# Substitutions in a minibinder against a bacterial acyl-CoA thioester hydrolase

The target was a bacterial acyl-CoA thioester hydrolase, an enzyme that cleaves acyl-CoA thioesters. Its site spanned helices, strands and loops, mixing hydrophobic and charged side chains.

Target sequence: MGEKYKFYTPVRVRYADTDAQGHVFFSNYLIYFDQGLTDYLKAVDYSYDKLLQDGIDFFYVDAQCSYKGSARFDEVLNVHTRLTHIGNTSFTFQFAIYKAETDEFIASGRITAVAVSVETRRPVPVPEGLRRAVEVYEGEPLPA

Starting binder, 71 residues: SEESIDELAMQLQILLIELKRLKRRLEVLEDNGGDPEAIRRLQERVDQVEAAVARAEREVRIVRERADRDQ

The predicted pose of the binder on its target:
């Protein structure tokens, strides 16, 4: 909630995202986080497609979501995303979701991913290009 | 319980996201004329995750059905 975000993705809640009462089923917020993360990588000029072309993939090893409100069908959510930490082979994104119309805070979360070689499927160091791209975009260094 | 269903639903969603990324990766590799061995290994991984998704979907259904009976 006190986290500062330069980047967000507007996402419209679809009927398929909701339960019988019209509220987003809580695990479907991970879909919004994943969309925000993918768009964030494009925004910093180090897209998922670029990673794959460089022989690098990643997969999620941890995901957390903390819910404060709920969203309903056809509402627009602003999904704020920032890469906040790069370890050797791991990197962590943080998220905050607000209703676009009211700025009501809905949820926060984090996803930790591990970089792997497409060829060997073993963990590899996070590319230096990704660290540089994020630092340029955010205008400050990432913690080591 | 509701906590167990929630945990299973989160795990299922993580698997679904991974599956979507693997299928995208397979598509890109095929479109770029990738190494046939790399394509085969990636297809095997896709198959493994599809099986994990199917099992997770079954587990969610079983736990939900138990919860409904107990109501």
């Amino acid at each position: 909630m006190g986290e500062k975000y330069k980047f967000y993705t507007p996402v419209r809640v679809r009927y398929a995202d909701t339960d019988a009462q019209g509220h987003v089923f809580f695990s479907n917020y991970l879909i919004y986080f994943d969309q925000g993360l993918t768009d964030y990588l494009k925004a910093v000029d180090y897209s998922y497609d670029k990673l794959l072309q460089d022989g690098i993939d990643f997969f999620y090893v941890d995901a957390q979501c903390s819910y404060k409100g709920s969203a309903r069908f056809d509402e627009v959510l602003n999904v704020h995303t920032r890469l906040t930490h790069i370890g050797n082979t791991s990197f962590t994104f943080q998220f905050a979701i607000y209703k676009a119309e009211t700025d009501e805070f809905i949820a926060s979360g984090r996803i930790t991913a591990v970089a792997v070689s497409v060829e060997t499927r073993r963990p590899v160091p996070v590319p230096e290009g990704l660290r540089r791209a994020v630092e340029v975009y955010e205008g400050e260094p990432l913690p080591a | 319980s509701e906590e167990s269903i929630d945990e299973l639903a989160m795990q299922l969603q993580i698997l679904l996201i991974e599956l979507k990324r693997l299928k995208r990766r397979l598509e890109v590799l095929e479109d770029n004329g990738g190494d046939p061995e790399a394509i085969r290994r990636l297809q095997e991984r896709v198959d493994q995750v599809e099986a994990a998704v199917a099992r997770a979907e079954r587990e969610v259904r079983i736990v939900r059905e138990r919860a409904d009976r107990d109501q």

All complexes were computer models, so the structures and binding outcomes here are predictions rather than measurements. Each mutant was built on and compared with the working design, the best one up to that point.

## Q13F, R24L, R45Y and R64N

Binder Q13 lay against target S27, L30 and I31 and hydrogen-bonded to N28. Binder R24 paired with target D49, R45 sat near target R121, and R64 grazed target F25. A large loss was predicted, with no reliable pose. Removing the hydrogen bond and salt bridge may have contributed.

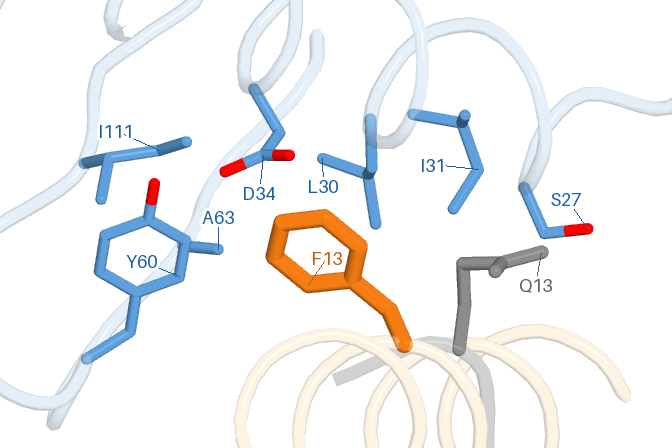
Q13F near target S27, L30 and I31, with the old side chain gray, the new one orange and target residues blue. These views use one predicted model apiece and draw its polar contacts as dashes; the description keeps to bonds found in a majority of the models.

## I17S

Binder I17 packed against target L30, D34 and Y60. Serine was predicted to diminish binding sharply. The model gave no dependable placement, plausibly because a small polar side chain could not fill this largely hydrophobic space.

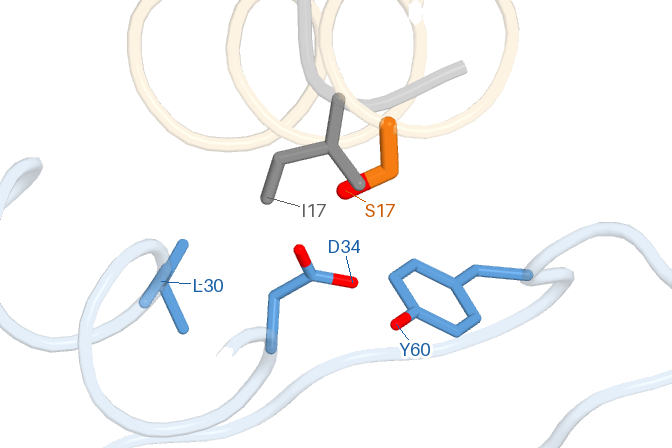
I17S with target L30, D34 and Y60.

## M10Q

Binder M10 rested on target F26, S27 and L30. Glutamine came out far behind in the prediction, leaving the pose uncertain. Its length resembles methionine's, so burying a polar amide was the likely problem.

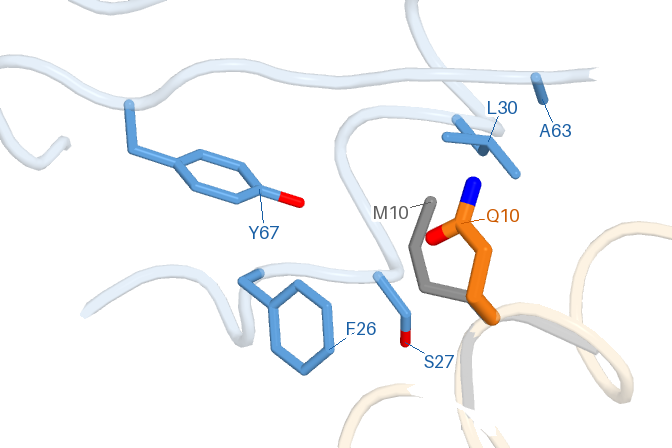
M10Q overlaid on the earlier pose, beside target F26, S27 and L30.

## M10F

Here the same methionine, against target F26, S27 and L30, became aromatic. This was predicted to be damaging, and no trustworthy pose emerged. Hydrophobicity alone apparently did not suffice, as a rigid ring may have fitted poorly.

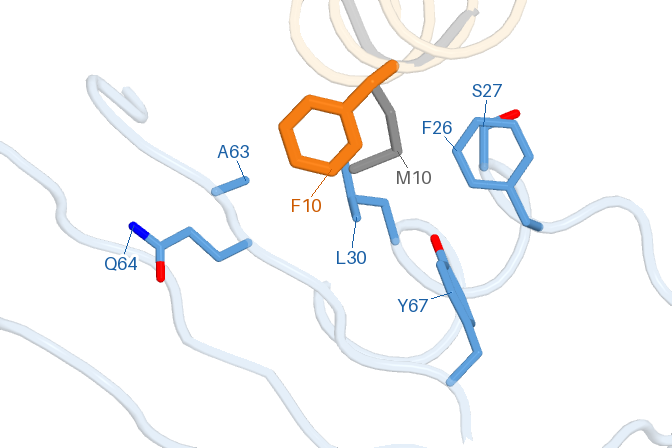
M10F overlaid on the earlier pose, beside target F26, L30 and Y67.

## I14T

Binder I14 contacted target A63. Threonine brought a predicted loss and an unsettled pose. It kept the branching but was smaller and more polar, which suggested a preference for nonpolar bulk.

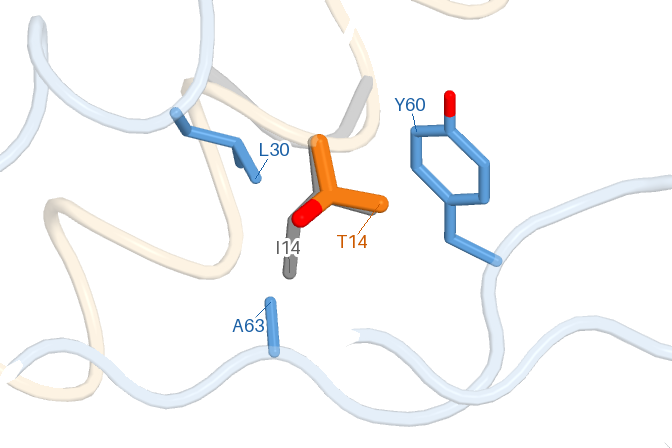
I14T with target L30, Y60 and A63.

## Q13K, L22F and R45G

Binder Q13 hydrogen-bonded to target N28, L22 had no stable partner, and R45 neighbored target R121. The mutant fell far behind in the prediction and could not be placed reliably. Lysine may have suited Q13's partly nonpolar surroundings poorly, and glycine may have weakened helix 2.

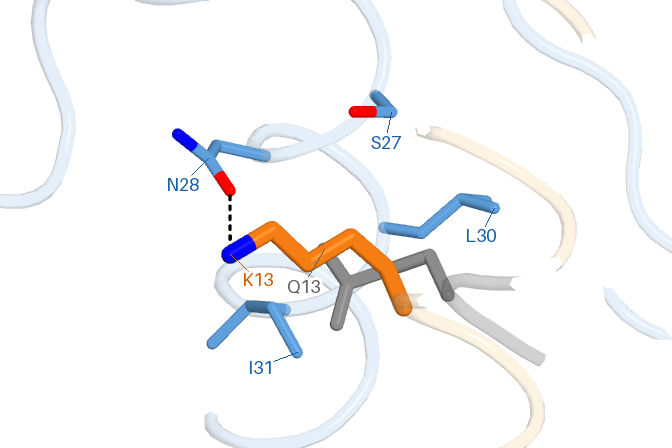
Q13K with target S27, N28, L30 and I31.

## D6E, A9P, M10F and R21Q

Binder D6, A9 and M10 all touched target F26, while R21 formed a salt bridge with target D34 and a hydrogen bond with Y60. The set was predicted to be severely damaging, with no credible pose. Likely liabilities included a helix-breaking proline, the lost charge and M10F, already unfavorable alone.

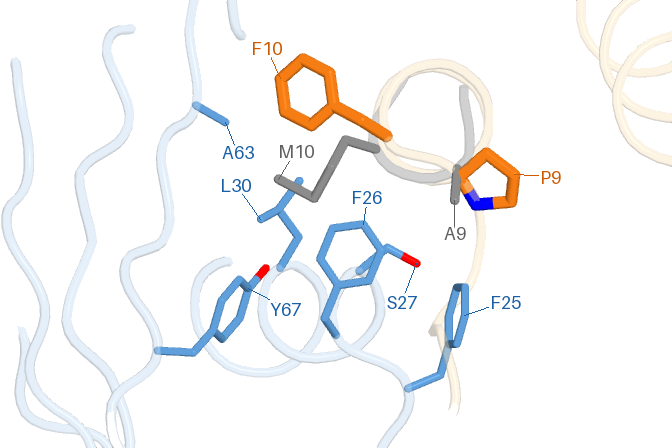
M10F and A9P overlaid on the earlier pose, near target F25, F26 and L30.

## M10F, Q13E, I17L and R21K

These binder positions lined helix 1, with M10, Q13 and I17 sharing target L30, and R21 engaging target D34, F58 and Y60. A large predicted loss followed, and the pose was unresolved. Even conservative substitutions alter shape and hydrogen bonding, but M10F's presence prevented a verdict on the others.

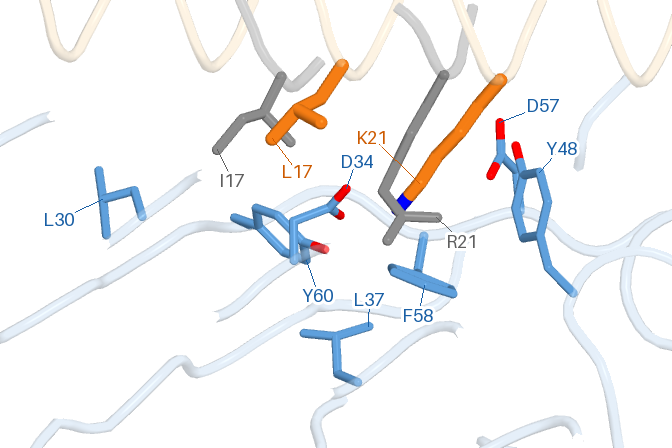
R21K and I17L with target L30, D34, F58 and Y60.

## L22I

Binder L22 had no persistent contact with the target. Isoleucine was predicted to diminish binding and gave no secure pose. Contacts did not explain this, though isoleucine's lower helix propensity might have mattered.

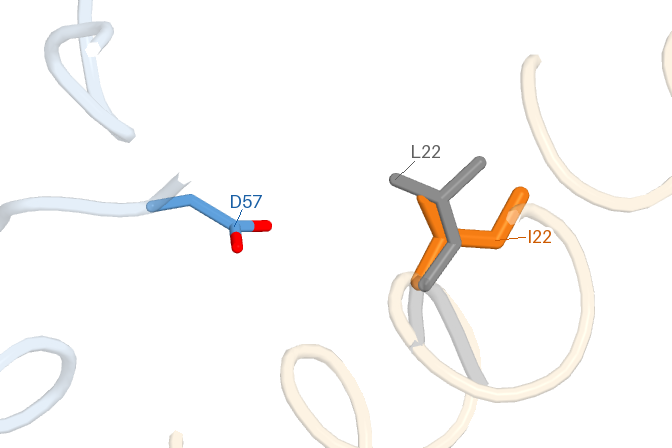
L22I near target D57.

## R21F, L22M, R25L and R41N

Binder R21 and R25 formed salt bridges with target D34 and D57, respectively. Binder L22 lacked a steady partner, and R41 brushed target E119. The prediction put this mutant behind, without a dependable placement. Leaving both aspartates without their arginines was a plausible cause.

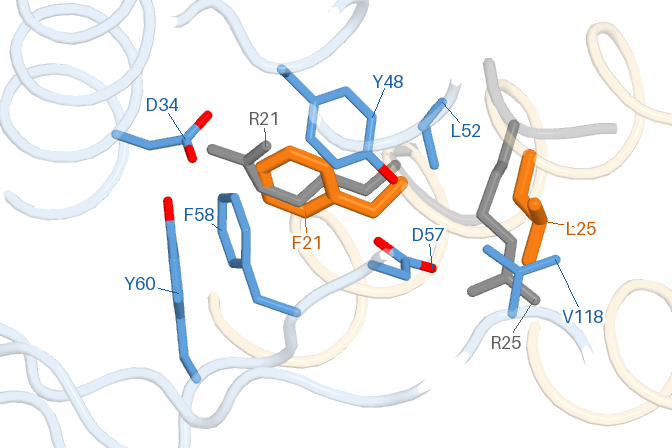
R21F and R25L with target D34, L52, D57 and Y60.

## D6L, R25H, R45D and R64I

Binder D6 touched target F26, and R25 met target L52 and D57. Binder R45 lay near target R121, and R64 skimmed target F25. The combination was predicted to be damaging, its pose uncertain. Shorter, mostly neutral histidine probably replaced R25 poorly, though it was not tested alone.

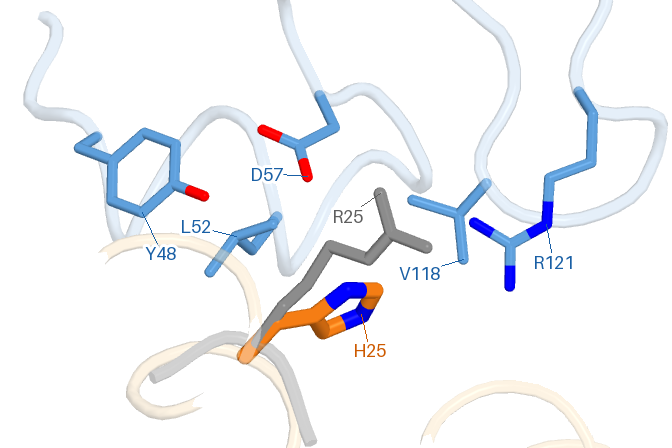
R25H with target L52, D57 and R121.

## R24Y

Binder R24 formed a salt bridge with target D49. Tyrosine was predicted to boost binding, and this mutant became the working design. Y24 hydrogen-bonded to target D49 and packed against both it and Y48, while binder I14 loosened from target A63. The ring probably added useful surface while retaining a polar link.

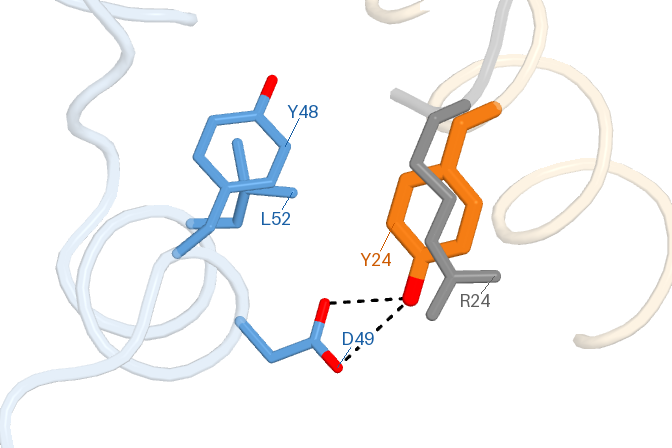
R24Y with target Y48, D49 and L52.

## D6R, I14M, E18Q and R45F

In the working design, binder D6 lay on target F26 and E18 on target F59. Binder I14 only grazed target L30, Y60 and A63, as R45 did target R121. The mutant came out ahead in the prediction, and all four substitutions were kept.

R6 retained target F26, M14 remained in light contact, Q18 eased off target F59, and binder A9 lost target F25. F45 packed on target R121, and replacing a like charge with a ring may have helped, though no substitution was isolated.

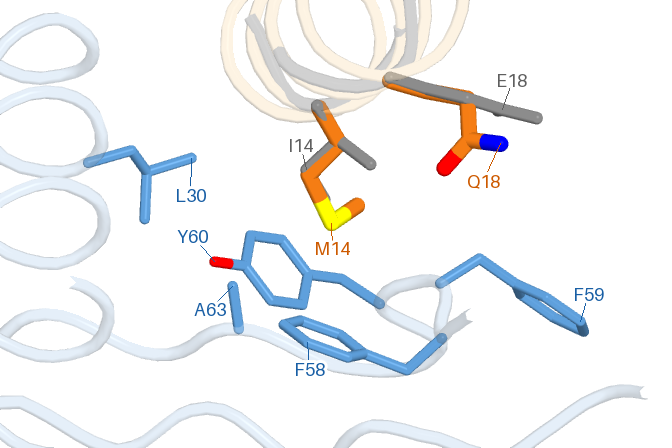
I14M and E18Q with target L30, F59, Y60 and A63.

## R21S, L22F and R25D

Binder R21 bridged to target D34 amid Y48, F58 and Y60. Binder R25 paired with target D57, which L22 brushed. Binding was predicted to diminish greatly, and no reliable pose remained. Serine probably left a gap, while aspartate would have repelled target D57.

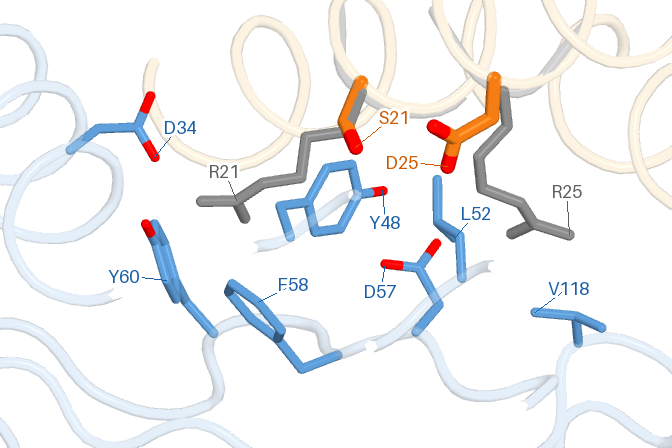
R21S and R25D overlaid on the earlier pose, near target D34, D57 and Y60.

## R25I

Besides its salt bridge with target D57, binder R25 packed on target L52 and V118. Isoleucine produced a predicted loss. It still touched target L52 and D57 but lost the bridge and V118, suggesting that charge and reach mattered. Elsewhere, binder R41 hydrogen-bonded to the backbone of target E119, while binder D35 approached that residue's like charge.

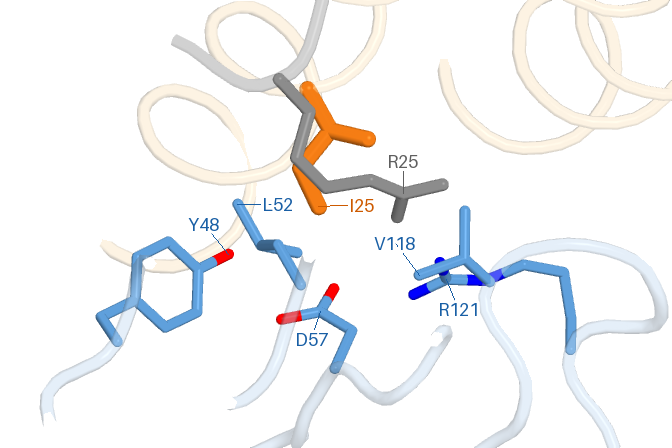
R25I with target L52, D57 and V118.

## A38K, F45Y and V46I

On binder helix 2, A38 and V46 had no steady target partners, while F45 lay against target R121. The trio was predicted to be advantageous and was carried forward.

K38 formed a salt bridge with target E119, Y45 stayed on R121, and I46 remained off the interface. Binder M10, M14 and Q48 gained contacts with target A63, D62 and R121, respectively, the Q48 contact being a hydrogen bond. The new charge pair was a plausible contributor, but its share could not be separated.

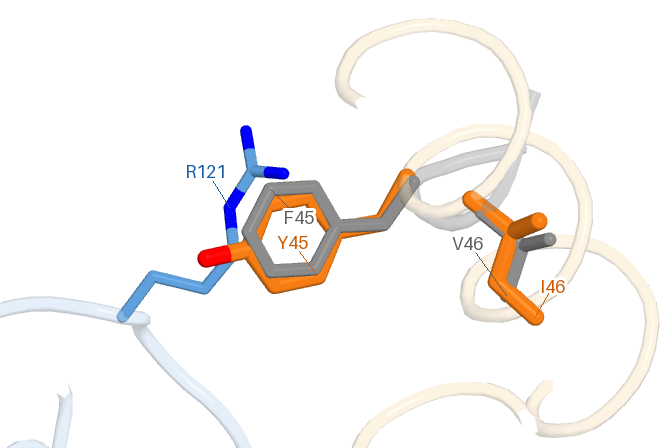
F45Y and V46I near target R121.

## L42Q

Binder L42 made no lasting target contact. Glutamine was predicted to be tolerated, with little change, and was not kept. Q42 grazed target V118 and binder Q18 settled on target F59, but the R25 salt bridge and Q48 hydrogen bond disappeared. These shifts may have offset each other.

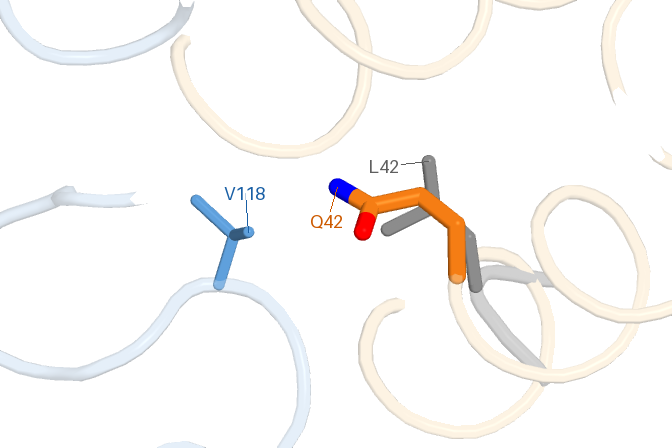
L42Q near target V118.

## M10I

Binder M10 now packed against target F26, S27, L30, A63 and Q64. Isoleucine came out roughly level in the prediction, so methionine stayed. I10 made only light contact, and binder Q48 lost its hydrogen bond, while binder Q18, L22 and Y45 packed on target F59. That packing may have compensated, and an aliphatic side chain apparently fitted better than glutamine or phenylalanine.

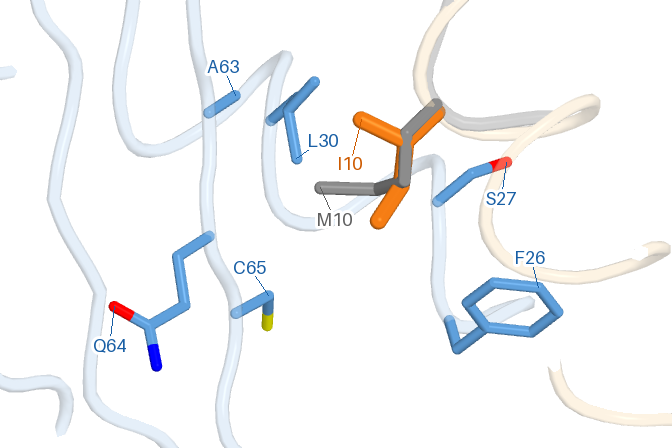
M10I with target F26, S27, L30 and A63.

## The resulting design

The best design carried D6R, I14M, E18Q, R24Y, A38K, R45Y and V46I. It came out far ahead of the start in the prediction, with a confidently modeled interface.

Final sequence: SEESIRELAMQLQMLLIQLKRLKYRLEVLEDNGGDPEKIRRLQEYIDQVEAAVARAEREVRIVRERADRDQ

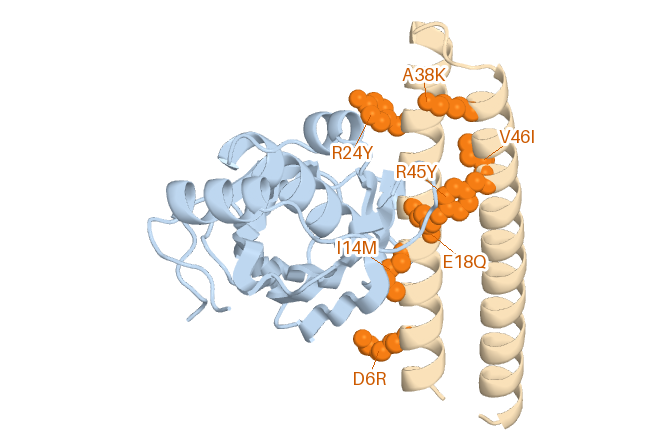
The final complex, with the target pale blue, the binder pale orange and side chains differing from the start as orange spheres.

## What this target wanted from a binder

The predictions favored a nonpolar stripe on binder helix 1: methionine or isoleucine at 10 against target F26 and L30, methionine or isoleucine at 14 near target A63, and isoleucine at 17 against target L30 and Y60. Binder Q13 supplied a hydrogen bond to target N28, although it was never changed alone.

They also favored arginines at binder 21 and 25, facing target D34 and D57, with single-substitution evidence only for 25. Tyrosine at 24 suited target Y48 and D49. On helix 2, lysine at 38 facing target E119 and an aromatic ring at 45 against target R121 were favored as parts of larger combinations.

The models argued against polar substitutions at binder 10, 14 and 17, phenylalanine at 10, isoleucine at 22, and giving up the arginines at 21 and 25.